Fitting an antibody to a protein adenylyltransferase

This site on a protein adenylyltransferase poses a mixed chemical problem: a helix carries hydrophobic side chains beside polar and acidic ones, and nearby loops add charges of both signs. The binder, an antibody Fv, must cover the greasy surface while giving the polar groups suitable partners. All structures and binding effects here are computed, and confirming them would take experiments.

Target sequence: MIYTLDEIKEKTIPIAIKYGVSSMSLFGSYARGEATDESDVDLLINKGEIKGLIDFVDFIHDLEQSLKCNVDVVTTSSHNKKFLEKICKDEVLIYGR

Starting antibody: VH: QVQLQESGPGLVKPSETLSLTCTVSGFIVSKYNLHWVRQAPGKGLEWLGVILRKGLTYYNTPFTSRLTISVDTSKNQFSLKLSSVTAADTAVYYCARTDKSVISHWGQGTLVTVSS VL: EIVLTQSPDFQSVTPKEKVTITCRASQSVIDNLHWYQQKPDQSPKLLIKHATESVSGIPSRFSGSGSGTDFTLTINSLEAEDAATYYCQQTSKYPDTFGQGTKLEIK

Predicted complex (target, then binder):
Amino acid sequence: MIYTLDEIKEKTIPIAIKYGVSSMSLFGSYARGEATDESDVDLLINKGEIKGLIDFVDFIHDLEQSLKCNVDVVTTSSHNKKFLEKICKDEVLIYGR
Amino acid sequence: QVQLQESGPGLVKPSETLSLTCTVSGFIVSKYNLHWVRQAPGKGLEWLGVILRKGLTYYNTPFTSRLTISVDTSKNQFSLKLSSVTAADTAVYYCARTDKSVISHWGQGTLVTVSS
Amino acid sequence: EIVLTQSPDFQSVTPKEKVTITCRASQSVIDNLHWYQQKPDQSPKLLIKHATESVSGIPSRFSGSGSGTDFTLTINSLEAEDAATYYCQQTSKYPDTFGQGTKLEIK
Repeated sequence: MIYTLDEIKEKTIPIAIKYGVSSMSLFGSYARGEATDESDVDLLINKGEIKGLIDFVDFIHDLEQSLKCNVDVVTTSSHNKKFLEKICKDEVLIYGR
Repeated sequence: QVQLQESGPGLVKPSETLSLTCTVSGFIVSKYNLHWVRQAPGKGLEWLGVILRKGLTYYNTPFTSRLTISVDTSKNQFSLKLSSVTAADTAVYYCARTDKSVISHWGQGTLVTVSS
Repeated sequence: EIVLTQSPDFQSVTPKEKVTITCRASQSVIDNLHWYQQKPDQSPKLLIKHATESVSGIPSRFSGSGSGTDFTLTINSLEAEDAATYYCQQTSKYPDTFGQGTKLEIK
């Protein structure tokens, strides 16, 4: 199953709100319009109110159960700055500022 | 073809650490969420925990102080360690892999007996 | 944690008949409820995912229904090979939990 951008928003924005995420962007194949039915959903977040690893694991889990596929979550606080620069070129803001 | 195979000692003494390895083929361990599930003889399935693709873990509440799940990417394996075992930890232990958010592939299981 | 209660614990069934097994969750799991078959001395095998979705390689006589808290596995025309123990599993929230199991035997 390949999601539209609106379907991704519908499934993911309520979860971002539940966990107090400040912003969320789509990147990777879904953002480039190149997704297949085997594609992960790739999300860049500002984690906002997410404080511990347990909360982060629960957040990823909720996303994966809602989308019924693997979800890669990258935070804006990642130390891999070159990777962050790469994904910012393709990102599509779906929630927040 | 996706396959998972548990290995480790079949007999462990009380108070010691149960240690199992899951050897896989047909996939790369770091690209999937990986689970351990056990089944005491004649009983139902009990979920032990998960290690996510990025190495984060979640352990079932009774095991949070005793359970460690880890991945060895160089050997393409993942493992379970359960410390301070008792007879209640006697079970068949399964490693398992998700596909699209559900466990769809299971190892054959290995019986571990905790006995003096 | 979310408790899953299966019904019945055990059922003796006749080939060709329709069989239903129920699973009730202590709170809503939406559609994050999966069904497994386990034959003696074998690993569990996934039958139905996300309450109602078919799994490749599983006979079409197996179907699932329900959402929220009440779920049903149906075997539409039972075959002798379907003698096994059946488990529901919820994945809505960690920790994952399984029902206690339903054992089907052939009359």

H: and L: mark the antibody's heavy and light chains, and residues without a prefix belong to the target. Numbering is sequential along each chain. Each round is compared with the current lead, initially the starting antibody.

Q: L:Tyr94 rests against Val57 and His61 and hydrogen-bonds to the latter. True or false: changing L:Tyr94 to Ser would improve binding.

A: False, it is predicted to bind far worse. The variant cannot be placed on the target with confidence. Serine keeps a hydroxyl but probably lacks the reach and surface of the ring.

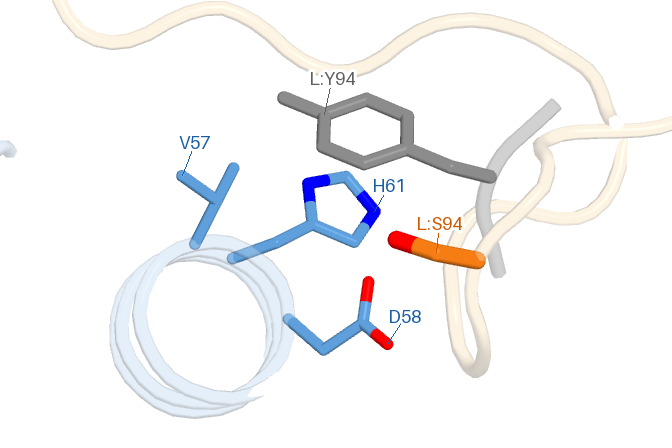
L:Tyr94 to Ser, with the old side chain gray, the new one orange, and target residues Val57, Asp58 and His61 blue. These views use one predicted model apiece and draw its polar contacts as dashes; only those that persist from model to model count as bonds in the text.

Q: H:Lys100 hydrogen-bonds to the Asp37 backbone and forms a salt bridge with Glu38. What happens to binding on changing H:Lys100 to Tyr?

A: It is expected to fall sharply. Tyrosine lies against Lys68 and Cys69 and bonds to the Lys68 backbone, apparently a poor trade for a positive charge beside an acidic loop.

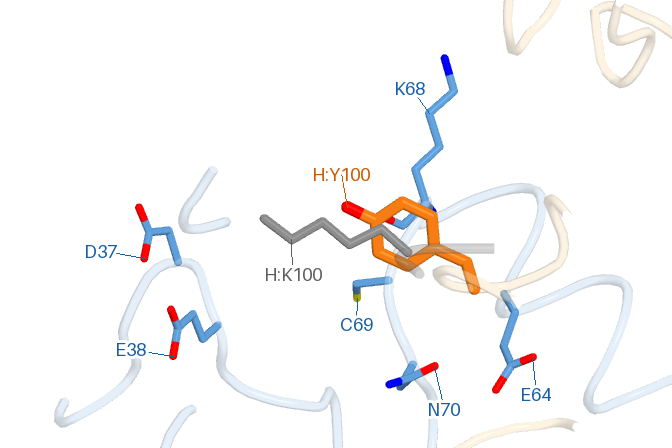
H:Lys100 to Tyr, with Asp37, Glu38, Lys68 and Cys69.

Q: H:Ser101 touches Lys68 and hydrogen-bonds to the backbones of Glu64 and Cys69, while its own backbone bonds to Gln65. Is binding better after changing H:Ser101 to Val, or not?

A: Better, by prediction, and this variant becomes the current lead. Valine gives up those bonds and nestles against Glu64, Lys68 and Cys69. Even charged residues have nonpolar stretches, and covering them may be worth more here.

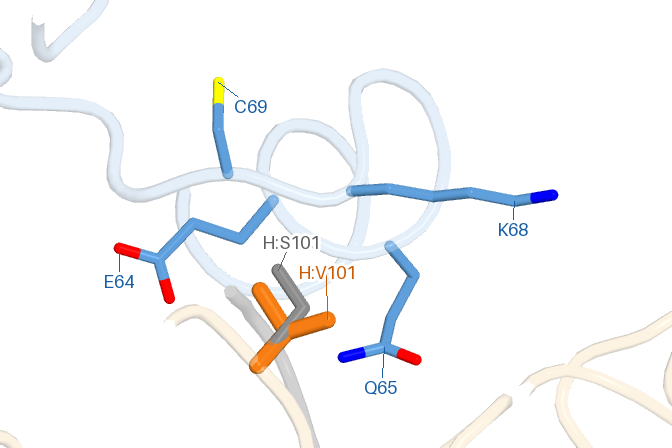
H:Ser101 to Val, with Glu64, Gln65, Lys68 and Cys69.

Q: L:Thr91 hydrogen-bonds to Gln65 and, through its backbone, to His61. True or false: changing L:Thr91 to His would beat the current lead.

A: False, modelled binding is much weaker. Histidine keeps both bonds and adds contacts with the same two residues, so the contacts do not explain the loss. The ring may be awkward to accommodate.

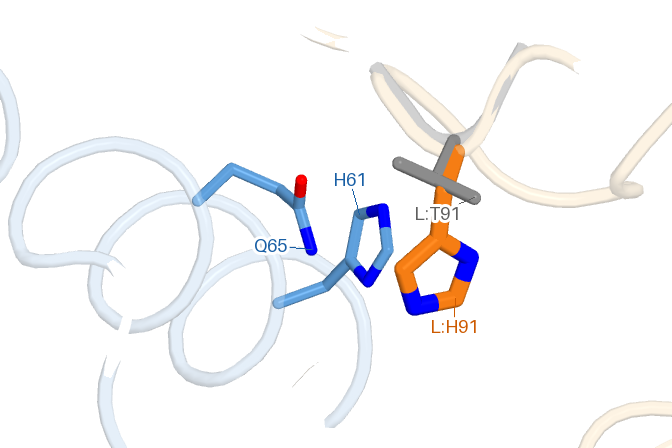
L:Thr91 to His, with His61 and Gln65.

Q: L:Asn32 leans on Gln65. What happens to binding on changing L:Asn32 to Leu?

A: It is predicted to stay about level, so asparagine remains. Leucine also touches Gln65, suggesting that this contact needs no amide. Salt bridges from H:Arg53 to Glu64 and L:Glu53 to Lys68 disappear without evident net cost.

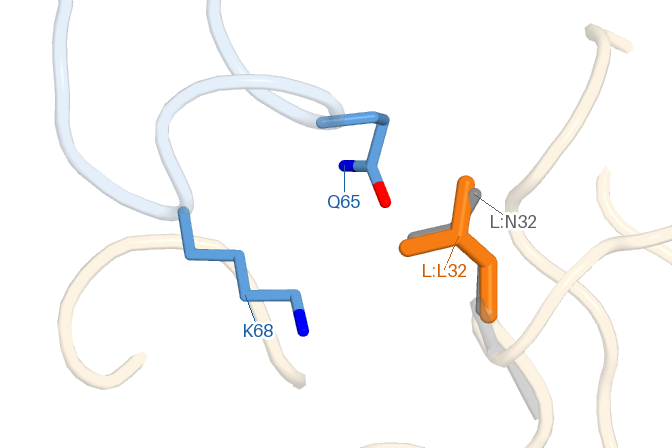
L:Asn32 to Leu, with Gln65 and Lys68.

Q: H:Leu56 covers the hydrophobic cluster of Leu53, Phe56 and Val57. Is binding better after changing H:Leu56 to Ile, or not?

A: Not better; computed binding is about the same, and leucine stays. Isoleucine meets Leu53 and Val57 but misses Phe56. The patch seems tolerant of a different nonpolar shape.

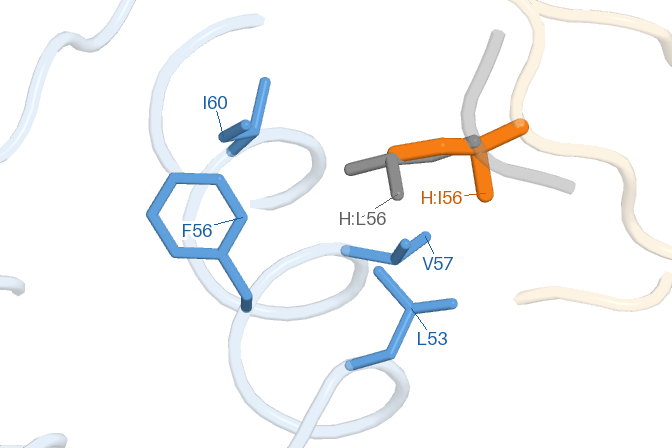
H:Leu56 to Ile, with Leu53, Phe56, Val57 and Ile60.

Q: In the current lead, H:Lys100 bonds to the Asp37 backbone and touches Cys69. True or false: changing H:Lys100 to Ile would strengthen binding.

A: False, it is predicted to underperform badly. Isoleucine settles on Lys68 and Cys69, and neighboring H:Val101 exchanges those partners for His61 and Gln65. Like tyrosine, isoleucine loses the charge and the link to Asp37, a plausible shared cause.

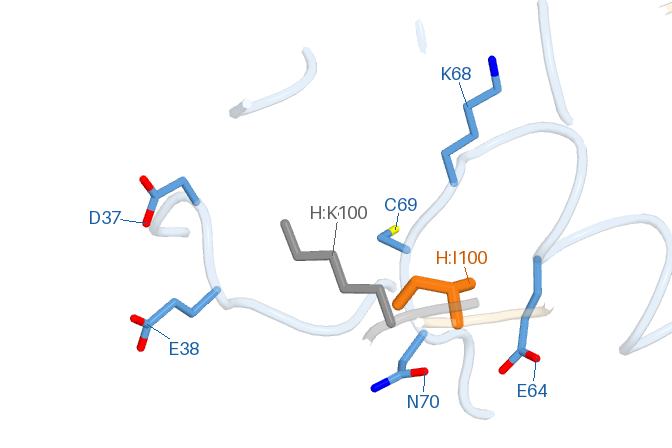
H:Lys100 to Ile, with Asp37, Glu38, Lys68 and Cys69.

Q: H:Asn33 makes a hydrogen bond to Glu64. What happens to binding on changing H:Asn33 to Ser?

A: It is expected to stay roughly put, and the current lead stands. Serine has no lasting contact with the target. Perhaps the original bond adds little because water can serve Glu64 nearly as well.

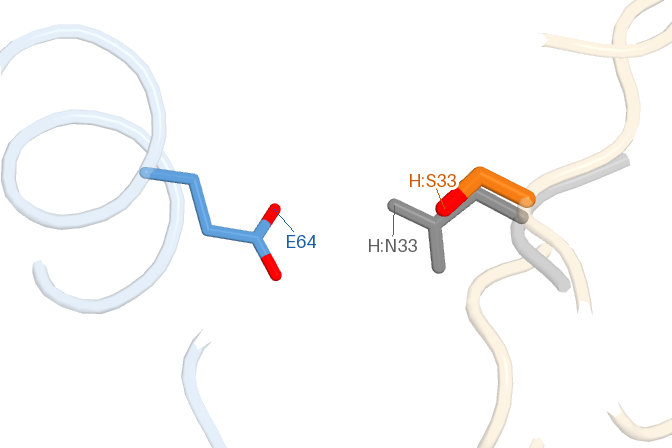
H:Asn33 to Ser, with Glu64.

Q: L:Thr91 still bonds to His61 and Gln65. Is binding better after changing L:Thr91 to Leu, or not?

A: Not better; the prediction is far worse. The backbone bond to His61 survives, the bond to Gln65 goes, and L:Lys93 comes near the like-charged Lys18. Since histidine keeps the Gln65 bond and also fares poorly, extra bulk may be the common problem.

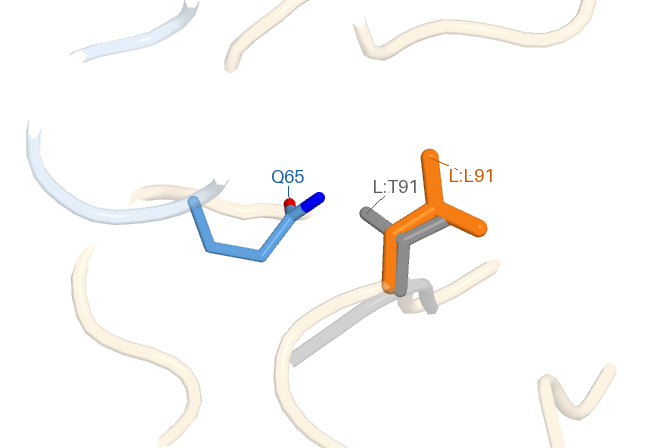
L:Thr91 to Leu, with Gln65.

Q: L:Asn32 sits against Gln65. True or false: changing L:Asn32 to Asp would outperform the current lead.

A: False, predicted binding drops steeply, and no reliable bound arrangement emerges. Aspartate is nearly the same size as asparagine, so its negative charge is the likely trouble beside a helix bearing several acids.

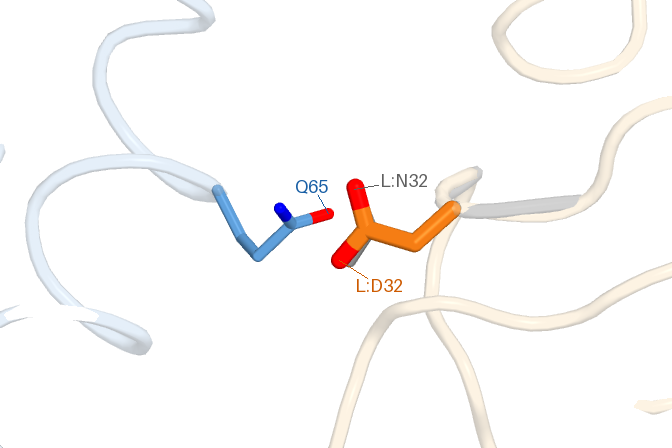
L:Asn32 to Asp, laid onto the current lead's pose, with Gln65.

Q: With that same Gln65 contact as the starting point, what happens to binding on changing L:Asn32 to Arg?

A: It is predicted to rise, and the replacement joins H:Val101 in the current lead. Arginine keeps the contact and forms a salt bridge with Asp62, while H:Val101 also gains Gln65. Charge plausibly explains the series: neutral leucine ties, negative aspartate loses and positive arginine gains.

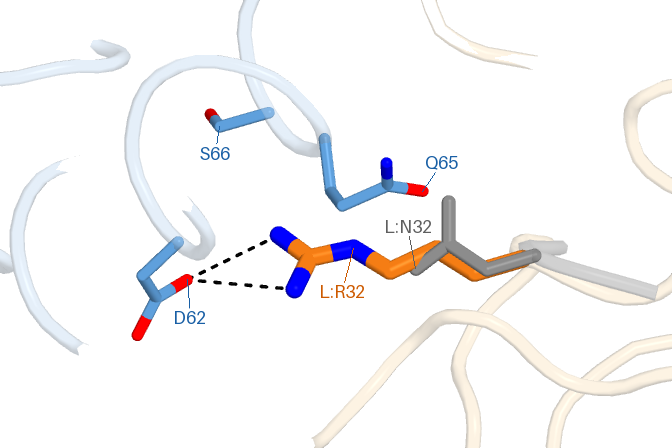
L:Asn32 to Arg, with Asp62, Gln65 and Ser66.

Q: H:Leu52 now touches only Val57. Is binding better after changing H:Leu52 to Tyr, or not?

A: Yes, computed binding improves, and tyrosine is carried forward. It spans Val57 and Ile60, and the H:Lys100 backbone gains a hydrogen bond to Asn70. The broad ring probably covers the helix's nonpolar surface more fully.

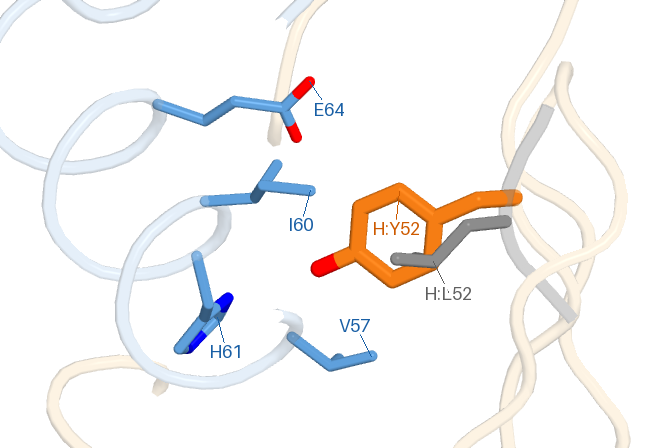
H:Leu52 to Tyr, with Val57, Ile60, His61 and Glu64.

Q: L:Tyr94 still covers Val57 and His61 and bonds to the histidine. True or false: changing L:Tyr94 to Gly would improve on the current lead.

A: False, it is expected to bind worse. Glycine only grazes His61, and H:Arg53 loses its hydrogen bond to Asn70. H:Tyr52 picks up a bond to His61, which may make the ring's loss milder than with serine, though that round used a different lead.

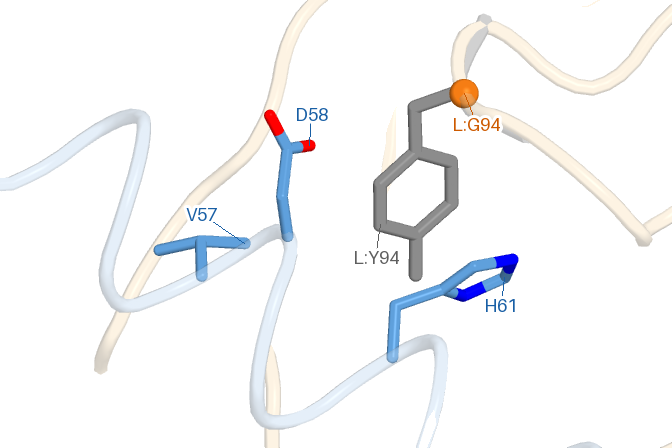
L:Tyr94 to Gly, with Val57, Asp58 and His61.

Q: H:Leu56 now lies against Phe56 and Val57. What happens to binding on changing H:Leu56 to Tyr?

A: Modelled binding holds about steady, so leucine is retained. Tyrosine adds Leu53 and Ile60 to those contacts, while H:Lys100 loses its backbone bond to Asn70. These effects may cancel, or modest coverage here may already suffice.

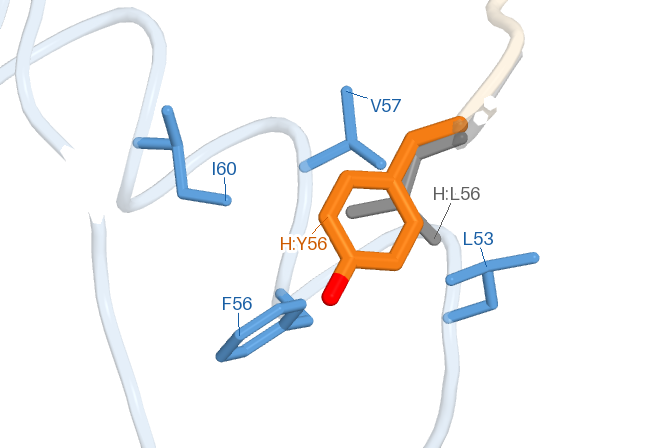
H:Leu56 to Tyr, with Leu53, Phe56, Val57 and Ile60.

Q: H:Tyr58 presses against Val57. Is binding better after changing H:Tyr58 to Ile, or not?

A: No, it is predicted to be worse, and tyrosine stays. Isoleucine still reaches Val57, but H:Tyr52 loses Val57 and Ile60, and H:Asn33 loses its bond to Glu64. The H:Tyr58 ring may help hold its neighbors in place.

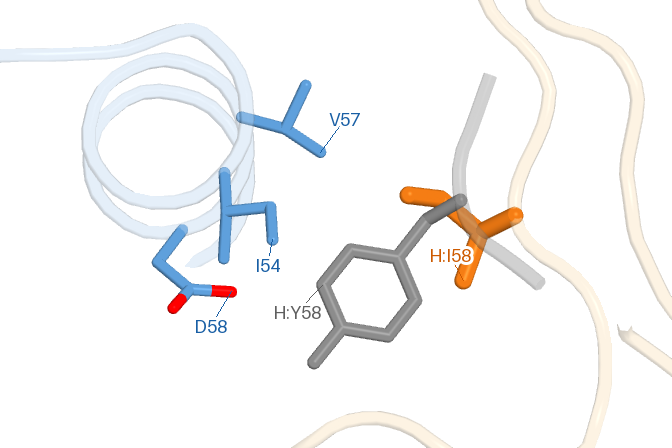
H:Tyr58 to Ile, with Ile54, Val57 and Asp58.

The best design overall combines H:Ser101 to Val, L:Asn32 to Arg and H:Leu52 to Tyr. It is predicted to bind far better than the starting antibody, with a confidently modelled interface.

Final antibody: VH: QVQLQESGPGLVKPSETLSLTCTVSGFIVSKYNLHWVRQAPGKGLEWLGVIYRKGLTYYNTPFTSRLTISVDTSKNQFSLKLSSVTAADTAVYYCARTDKVVISHWGQGTLVTVSS VL: EIVLTQSPDFQSVTPKEKVTITCRASQSVIDRLHWYQQKPDQSPKLLIKHATESVSGIPSRFSGSGSGTDFTLTINSLEAEDAATYYCQQTSKYPDTFGQGTKLEIK

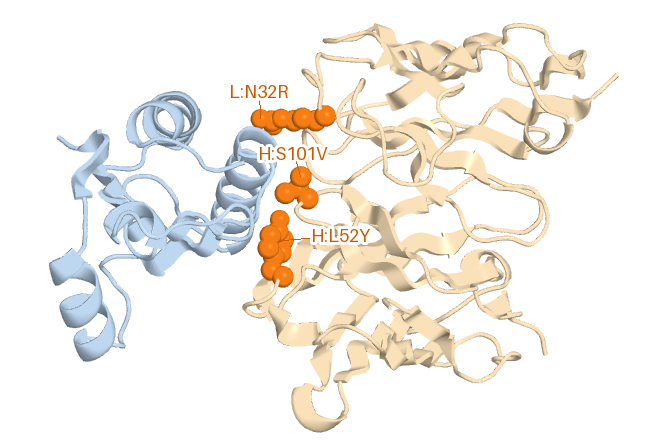
The whole final complex, with the target pale blue, the antibody pale orange and the side chains that differ from the start as orange spheres.

For this target, the predictions favor aromatic coverage of Val57, Ile60 and His61 by H:Tyr52, H:Tyr58 and L:Tyr94, with compact, nonpolar H:Val101 at the helix's end and small, polar L:Thr91 beside Gln65. They also favor long, positive side chains near acidic regions: L:Arg32 at Asp62 and H:Lys100 at the Asp37 loop. Further modelled salt bridges join H:Arg53 to Asp40 and Asp72, and L:Asp31 and L:Glu53 to Lys68, though no round replaces those residues.

There is latitude at H:56, where leucine, isoleucine and tyrosine fare alike, and at H:33, which accepts serine. The predictions argue against removing the rings at L:94 and H:58, enlarging L:91, placing an acid at L:32, or trading H:Lys100 for a bulky, uncharged side chain.